# Shaping a minibinder against a Kitasatospora tautomerase

A proline on a helix, with acidic loop residues close by, is the landmark of this site on a tautomerase enzyme from Kitasatospora. The starting design, a 74-residue minibinder, meets it with its second and third helices. All structures and binding outcomes described here are computed predictions, not measurements.

Target sequence: MPMLDVHIPDGALRPEAEAALLDRITEILIRYEGFDPADPVTRSVSWLFLHRPAAVYVGGRIADAPRYKVVPSVPEGQLDVEKRAGVIADVTEAILDAENGAWPRDPARIWVFPTEIPEGHWGGYGQIRPLATILARLTDDDHDRARTLATERITASRTERHSLPGPTAQL

Starting binder sequence: MDQEVFDAWMRALERLFSRDARLFRKLVWRVLPRYDEMTPEQRRRFRAIYRRFYRFYRARAERRRRRERRRRRR

Folding the sequences together gives this model.
Amino acid sequence: MPMLDVHIPDGALRPEAEAALLDRITEILIRYEGFDPADPVTRSVSWLFLHRPAAVYVGGRIADAPRYKVVPSVPEGQLDVEKRAGVIADVTEAILDAENGAWPRDPARIWVFPTEIPEGHWGGYGQIRPLATILARLTDDDHDRARTLATERITASRTERHSLPGPTAQL
Amino acid sequence: MDQEVFDAWMRALERLFSRDARLFRKLVWRVLPRYDEMTPEQRRRFRAIYRRFYRFYRARAERRRRRERRRRRR
Repeated sequence: MPMLDVHIPDGALRPEAEAALLDRITEILIRYEGFDPADPVTRSVSWLFLHRPAAVYVGGRIADAPRYKVVPSVPEGQLDVEKRAGVIADVTEAILDAENGAWPRDPARIWVFPTEIPEGHWGGYGQIRPLATILARLTDDDHDRARTLATERITASRTERHSLPGPTAQL
Repeated sequence: MDQEVFDAWMRALERLFSRDARLFRKLVWRVLPRYDEMTPEQRRRFRAIYRRFYRFYRARAERRRRRERRRRRR
């Protein structure tokens, strides 16, 4: 169940290519969270906010080429390190494809920040939405399986945070 | 959900999924608030119809992207 903030400078992409890109980014996040992009309930709760920055500055100067920022927000436990790496790579590739040669293919013009919302902090329908509730809703109401999976994913995410990075983490 | 009402919604969606994507999506948005009133069998049928729509328009979108890439090569 992704909530997406996508920042695309006005005029960076042709309108048709932009519409296709935004649908592709939505599908990428749905799939990496382990949901079905062909499910109408999943689609209905997968939102994307398109932002038009008034200007983009790089190193304190006006940008000389389009710069993009994508911030996916997902519930805690939904993206492990391998899934986050996949999201970053696939979203970057999708943006460069959407440019279709209008600019040299340069991933340095794209930032992607996969973000987890802590369990208990996801608000929807005026209420806290636990991961187990989200999973049960989107995988057709197997509540026992949803609780087990939610516990496993949240535990794994918290364990990952305690284990990362190794003593020689590289930037 | 009342089966006659449900069947009428599904027939409308089935007629539209390959003919009018905008209207299909509008009707899906009208059906979705009633999802919690559906039986498990009704939910399965609704999801199956949506999947046919998704697959139909996904395939069209992919063919369109391929044609656009070819036109832009020298």

That proline is the target's Pro40. Each step makes substitutions in the binder and is compared with the working design, meaning the best one so far.

## Step 1: Asp36Pro and Arg47Met

Asp36Pro in helix 2, with Arg47Met in helix 3, is predicted to diminish binding sharply. Originally, binder Asp36 forms a salt bridge with target Arg137, while binder Arg47 pairs with target Asp39 and Asp140. The variant cannot be placed reliably, so the explanation is an inference: both charges vanish, and proline may also distort the helix. The starting design stays.

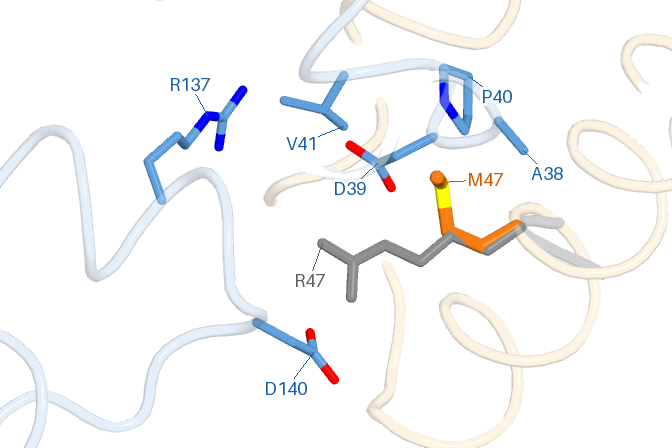
Arg47Met, with the old side chain in gray, the new one in orange, and target residues including Asp39, Pro40 and Asp140 in blue. The close-ups each come from a single predicted structure, whose polar contacts are dashed; the discussion ignores those that don't recur across predictions.

## Step 2: Tyr35Asp and Tyr54Lys

With Tyr35Asp in helix 2 and Tyr54Lys in helix 3, predicted affinity decreases greatly. Binder Tyr35 rests against target Val41 and Arg137, and binder Tyr54 covers target Pro37 and Ala38 while hydrogen-bonding to Glu27. No dependable complex emerges, perhaps because charged side chains cannot replace these broad rings. Both tyrosines stay.

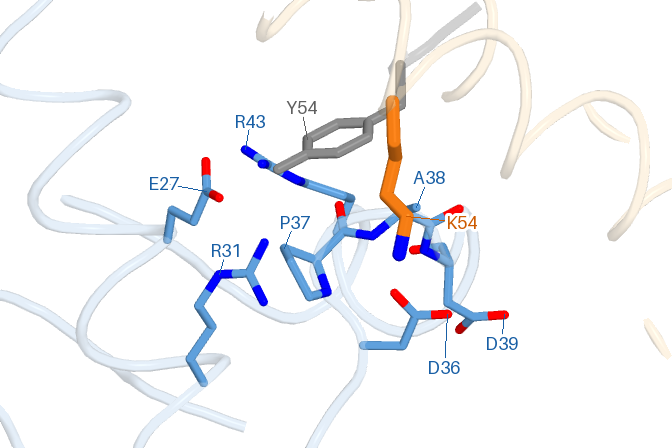
Tyr54Lys beside target Glu27, Pro37 and Ala38.

## Step 3: Tyr50Thr and Arg69Asn

Tyr50Thr and Arg69Asn, both in helix 3, bring a large decrease in predicted affinity and are discarded. Binder Tyr50 lies across target Ala38, Asp39, Pro40 and Arg43, whereas binder Arg69 has no stable partner. The variant's placement is uncertain, but losing the ring is the likelier cause.

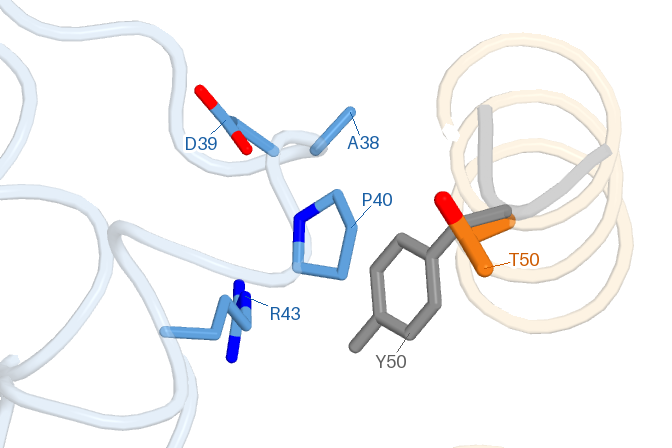
Tyr50Thr with target Ala38, Asp39, Pro40 and Arg43.

## Step 4: Arg47Asn and Arg51Leu

Combining Arg47Asn and Arg51Leu, a helical turn apart, is predicted to diminish binding severely. Binder Arg47 normally bridges to target Asp39 and Asp140, and binder Arg51 to target Asp36. Neutral replacements probably leave this acidic patch without countercharges, although there is no trustworthy structure to confirm it. Neither is kept.

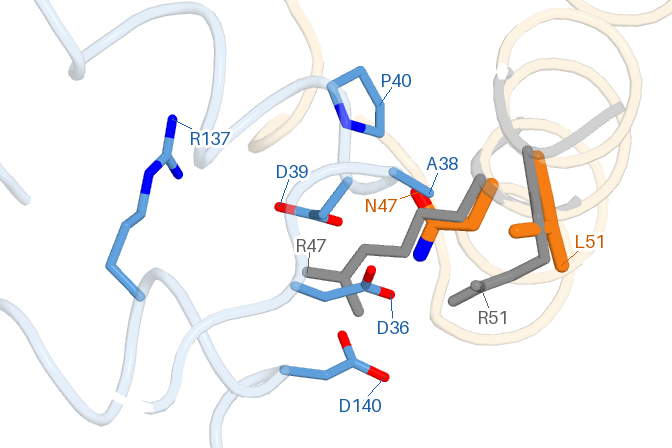
Arg47Asn and Arg51Leu near target Asp36, Asp39 and Asp140.

## Step 5: Arg58Lys and Arg72Gly

Predicted affinity is essentially unchanged by Arg58Lys and Arg72Gly, farther along helix 3. Lysine preserves the salt bridge to target Glu27 and also reaches Asp23, while glycine gives up the contact with target Asn100. A gain and a loss may cancel, or both may matter little. The starting design remains the working design.

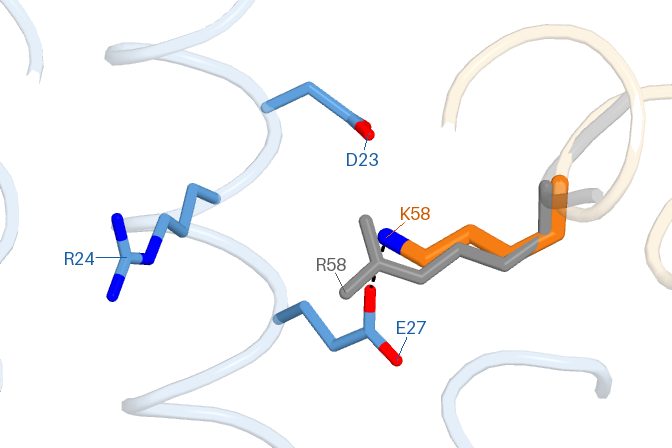
Arg58Lys beside target Asp23, Arg24 and Glu27.

## Step 6: Tyr50Val, Glu68Tyr and Arg72Thr

Together, Tyr50Val, Glu68Tyr and Arg72Thr decrease predicted affinity steeply and are dropped. Of the target residues that tyrosine covered, the small valine reaches only Pro40. Nearby contacts shift, with binder Tyr54 packing against target Arg43 instead of Glu27, and binder positions 68 and 72 lose touch with target Asn100. As in step 3, reduced coverage at position 50 is the leading suspect.

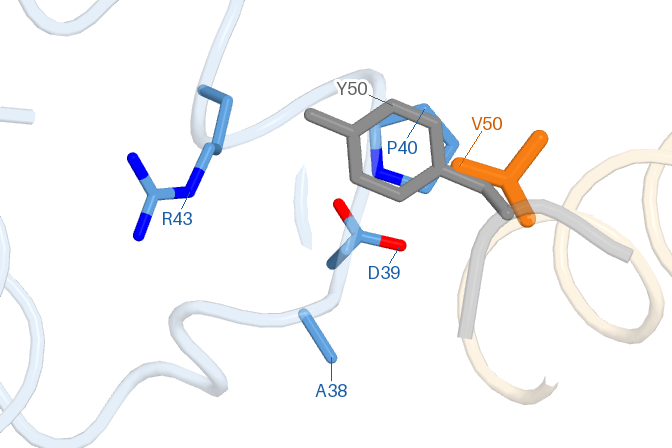
Tyr50Val with target Ala38, Asp39, Pro40 and Arg43.

## Step 7: Phe46Trp and Tyr54Gln

The helix 3 pair Phe46Trp and Tyr54Gln is predicted to diminish binding greatly, and no clear binding arrangement results. Binder Phe46 sits against target Pro40, where tryptophan may be too bulky. Glutamine could still hydrogen-bond to target Glu27, but lacks a flat face for Pro37 and Ala38. Either could be responsible, and both are set aside.

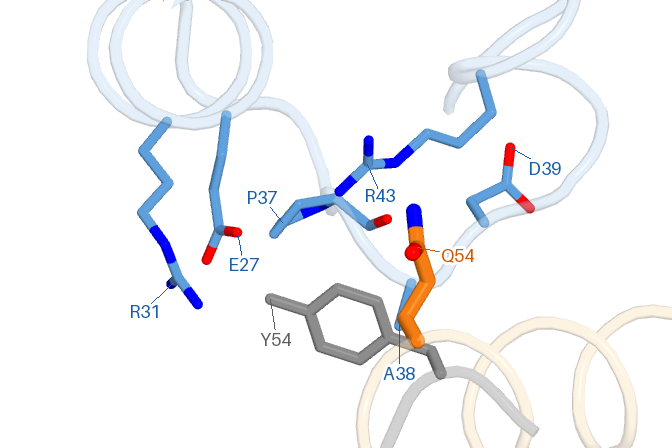
Tyr54Gln near target Glu27, Pro37 and Ala38.

## Step 8: Trp29Ala, Tyr35Trp and Glu68Arg

Trp29Ala and Tyr35Trp in helix 2, plus Glu68Arg, leave predicted affinity about level. Binder Ala29 loses the contact with target Ser44, binder Trp35 still leans on target Val41 and Arg137, and binder Arg68 gives up a glancing touch on target Asn100. This suggests that the ring at 29 is dispensable and that 35 tolerates another aromatic. None is carried forward.

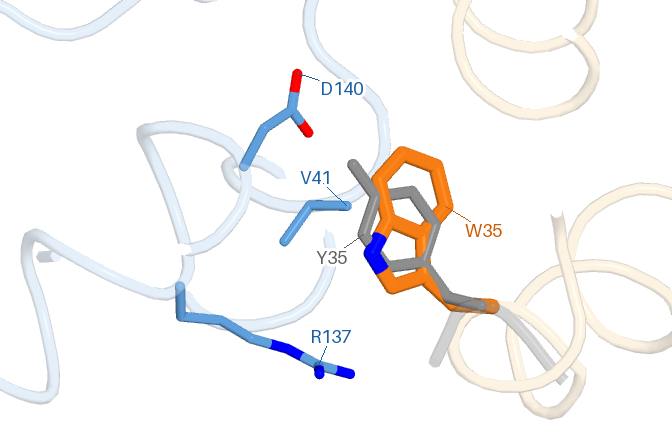
Tyr35Trp with target Val41, Arg137 and Asp140.

## Step 9: Leu32Ile, Arg47Lys and Arg58Lys

Leu32Ile in helix 2, with Arg47Lys and Arg58Lys, is predicted to boost binding, and all three enter the working design. Isoleucine, branched closer to the backbone, keeps target Pro40 and Val41 and adds Ser44. Binder Lys47 preserves the bridges to target Asp39 and Asp140, and binder Lys58 again spans target Asp23 and Glu27. Binder Tyr35 also gains a hydrogen bond to target Asp140. The fit appears refined with the chemistry intact, though no single substitution can take the credit.

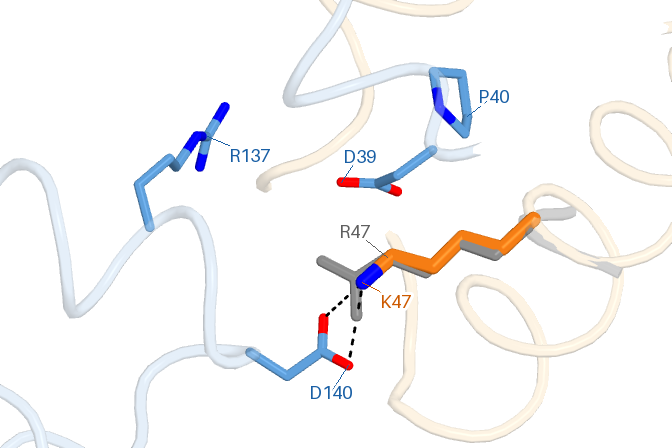
Arg47Lys among target Asp39, Pro40, Arg137 and Asp140.

## Step 10: Tyr57Asp and Arg65Leu

Predicted affinity increases with Tyr57Asp and Arg65Leu in helix 3, and both are kept. Binder position 57 has no lasting target contact before or after. Binder Arg65 sits near the similarly charged target Arg24, whereas leucine settles against target Glu16 and Ala17, and binder Glu68 now meets Glu16 too. Trading repulsion for packing is a plausible cause, though Asp57 may contribute indirectly.

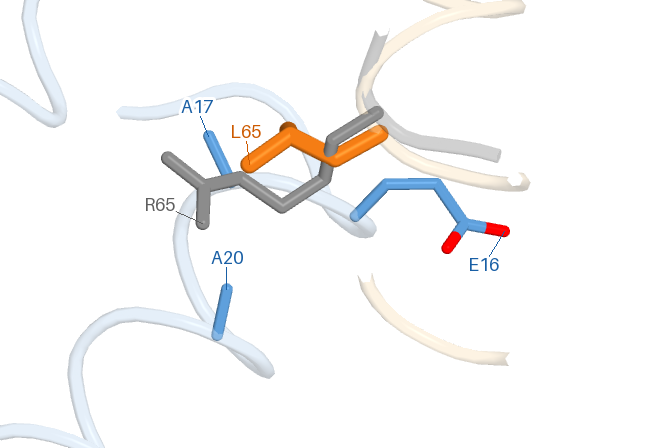
Arg65Leu beside target Glu16, Ala17 and Ala20.

## Step 11: Lys47Tyr, Tyr50Asn and Glu68Tyr

After Lys47Tyr, Tyr50Asn and Glu68Tyr, predicted affinity decreases drastically. They remove the charge facing target Asp39 and Asp140, the ring over target Pro40, and the glutamate against target Arg14 and Glu16. The variant finds no convincing position, probably because ion pairing and packing suffer together. The working design stands.

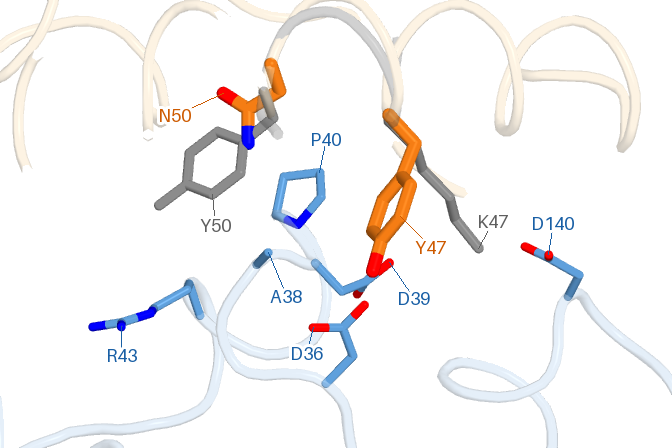
Lys47Tyr and Tyr50Asn near target Asp39, Pro40 and Asp140.

## Step 12: Trp29Ala and Ala59Arg

Pairing Trp29Ala with Ala59Arg in helix 3 is predicted to boost binding, so both are adopted. Alanine abandons the tryptophan's contacts with target Arg43 and Ser44, binder position 59 remains without a steady partner, and binder Arg71 approaches the like-charged target Arg14. These contacts do not explain the gain.

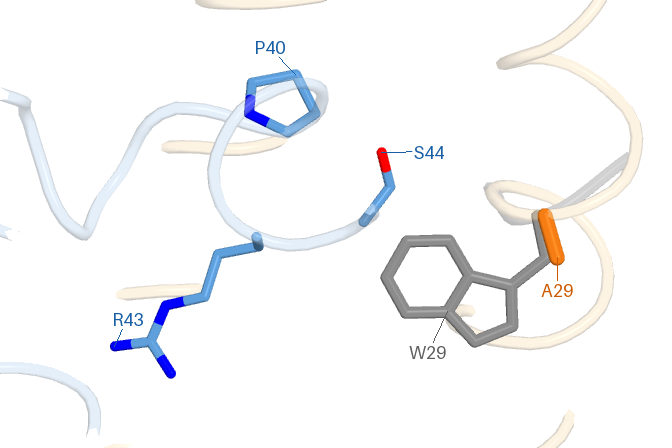
Trp29Ala with target Pro40, Arg43 and Ser44.

## Step 13: Ile32Leu and Leu65Gln

Ile32Leu and Leu65Gln decrease predicted affinity and are not kept. Binder Leu32 no longer reaches target Ser44, and the polar Gln65 touches target Ala20 instead of Glu16 and Ala17. Binder Glu68 loses its hydrogen bonds to the target backbone at Glu16 and Ala17 and lies near Glu16's negative charge. A looser fit on either helix could account for the result.

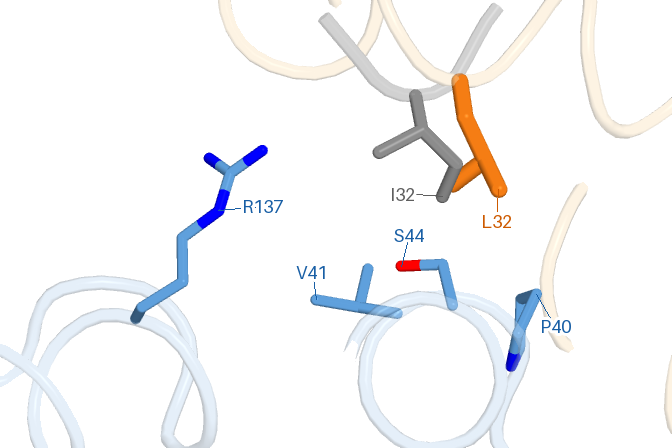
Ile32Leu beside target Pro40, Val41 and Ser44.

## Step 14: Lys58Arg and Arg64Lys

Lys58Arg and Arg64Lys in helix 3 are predicted to diminish binding. Binder Arg58 still pairs with target Asp23 and Glu27 but comes close to target Arg43. Binder Lys64 gains a salt bridge to target Glu16, yet binder Glu68 loses its backbone hydrogen bonds and binder Tyr54 its packing against target Glu27. Even swaps that conserve charge can apparently unsettle their neighbours. Both are dropped.

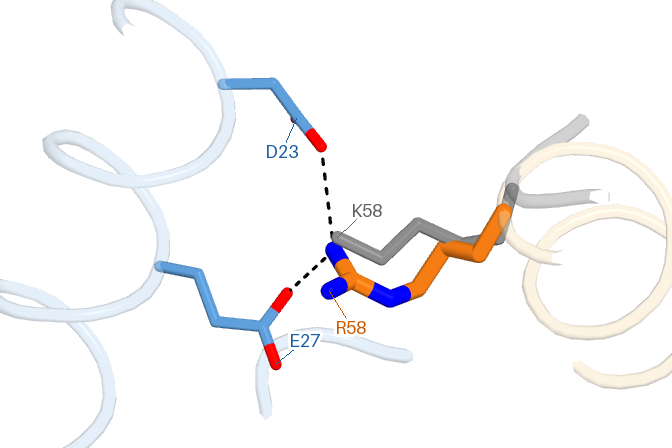
Lys58Arg with target Asp23 and Glu27.

## Step 15: Tyr35Asn and Arg72Trp

With Tyr35Asn and Arg72Trp, predicted affinity decreases. The short asparagine only grazes target Val41 and lacks tyrosine's hydrogen bond to target Asp140. Tryptophan keeps contact with target Arg14 while removing a repulsion, so position 35 seems the likelier source of the loss. The working design is retained.

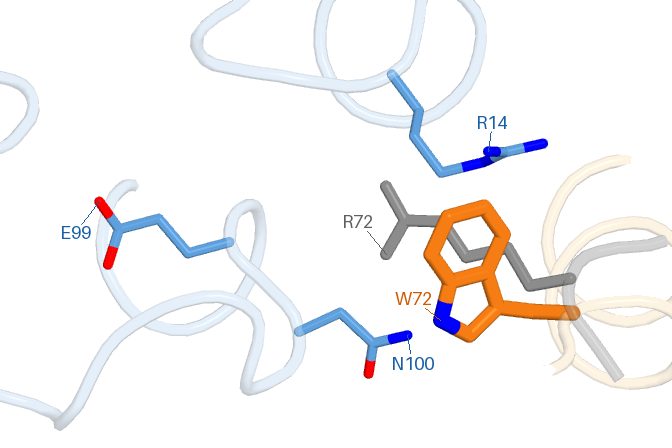
Arg72Trp near target Arg14, Glu99 and Asn100.

## Step 16: Tyr50Glu and Arg71Glu

Introducing Tyr50Glu and Arg71Glu in helix 3 is predicted to diminish binding heavily, and neither is adopted. Glutamate at binder position 71 might suit target Arg14 better than arginine does, but at 50 it replaces the ring with a negative charge beside target Asp39. With no reliable model of the complex, that repulsion remains an inference.

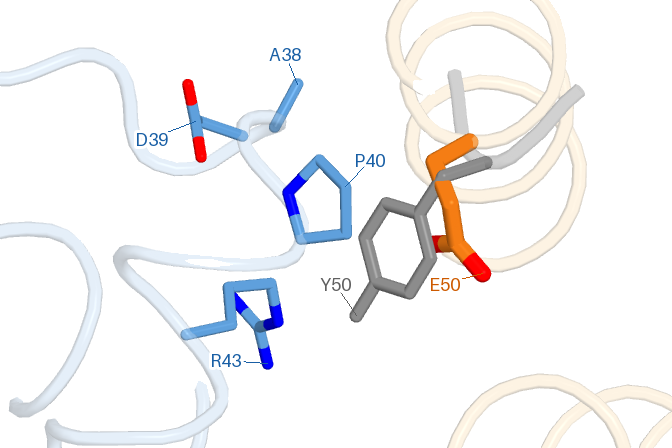
Tyr50Glu with target Ala38, Asp39, Pro40 and Arg43.

## The resulting design

The best design is the one from step 12, carrying Trp29Ala, Leu32Ile, Arg47Lys, Tyr57Asp, Arg58Lys, Ala59Arg and Arg65Leu. Its predicted affinity is greatly increased over the start, and its interface is modelled with confidence.

Final binder sequence: MDQEVFDAWMRALERLFSRDARLFRKLVARVIPRYDEMTPEQRRRFKAIYRRFYRFDKRRAERRLRRERRRRRR

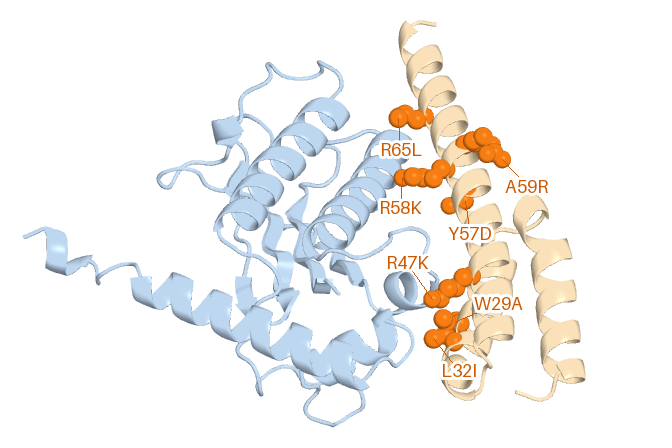
The whole complex, with the target in pale blue, the binder in pale orange, and side chains that differ from the start as orange spheres.

## What this target wants

The predictions favor a nonpolar and aromatic cover over target Pro37 to Val41, supplied by binder Ile32, Phe46, Tyr50, Tyr54 and an aromatic at 35. Around it, they favor positive side chains facing target acids: binder Arg43 at Asp140 and Asp141, binder Lys47 at Asp39 and Asp140, binder Arg51 at Asp36, and binder Lys58 at Asp23 and Glu27. Farther along helix 3, they favor leucine at 65 against target Glu16 and Ala17, with binder Glu68 hydrogen-bonding to the backbone there. Binder position 29 needs no large side chain.

The predictions argue against small or charged replacements for the binder's tyrosines at 35, 50 and 54, and against neutral residues at 47 and 51. Because every step combines substitutions, these preferences are inferred. The most consistent is to keep binder Tyr50, since every variant lacking it shows a large decrease in predicted affinity.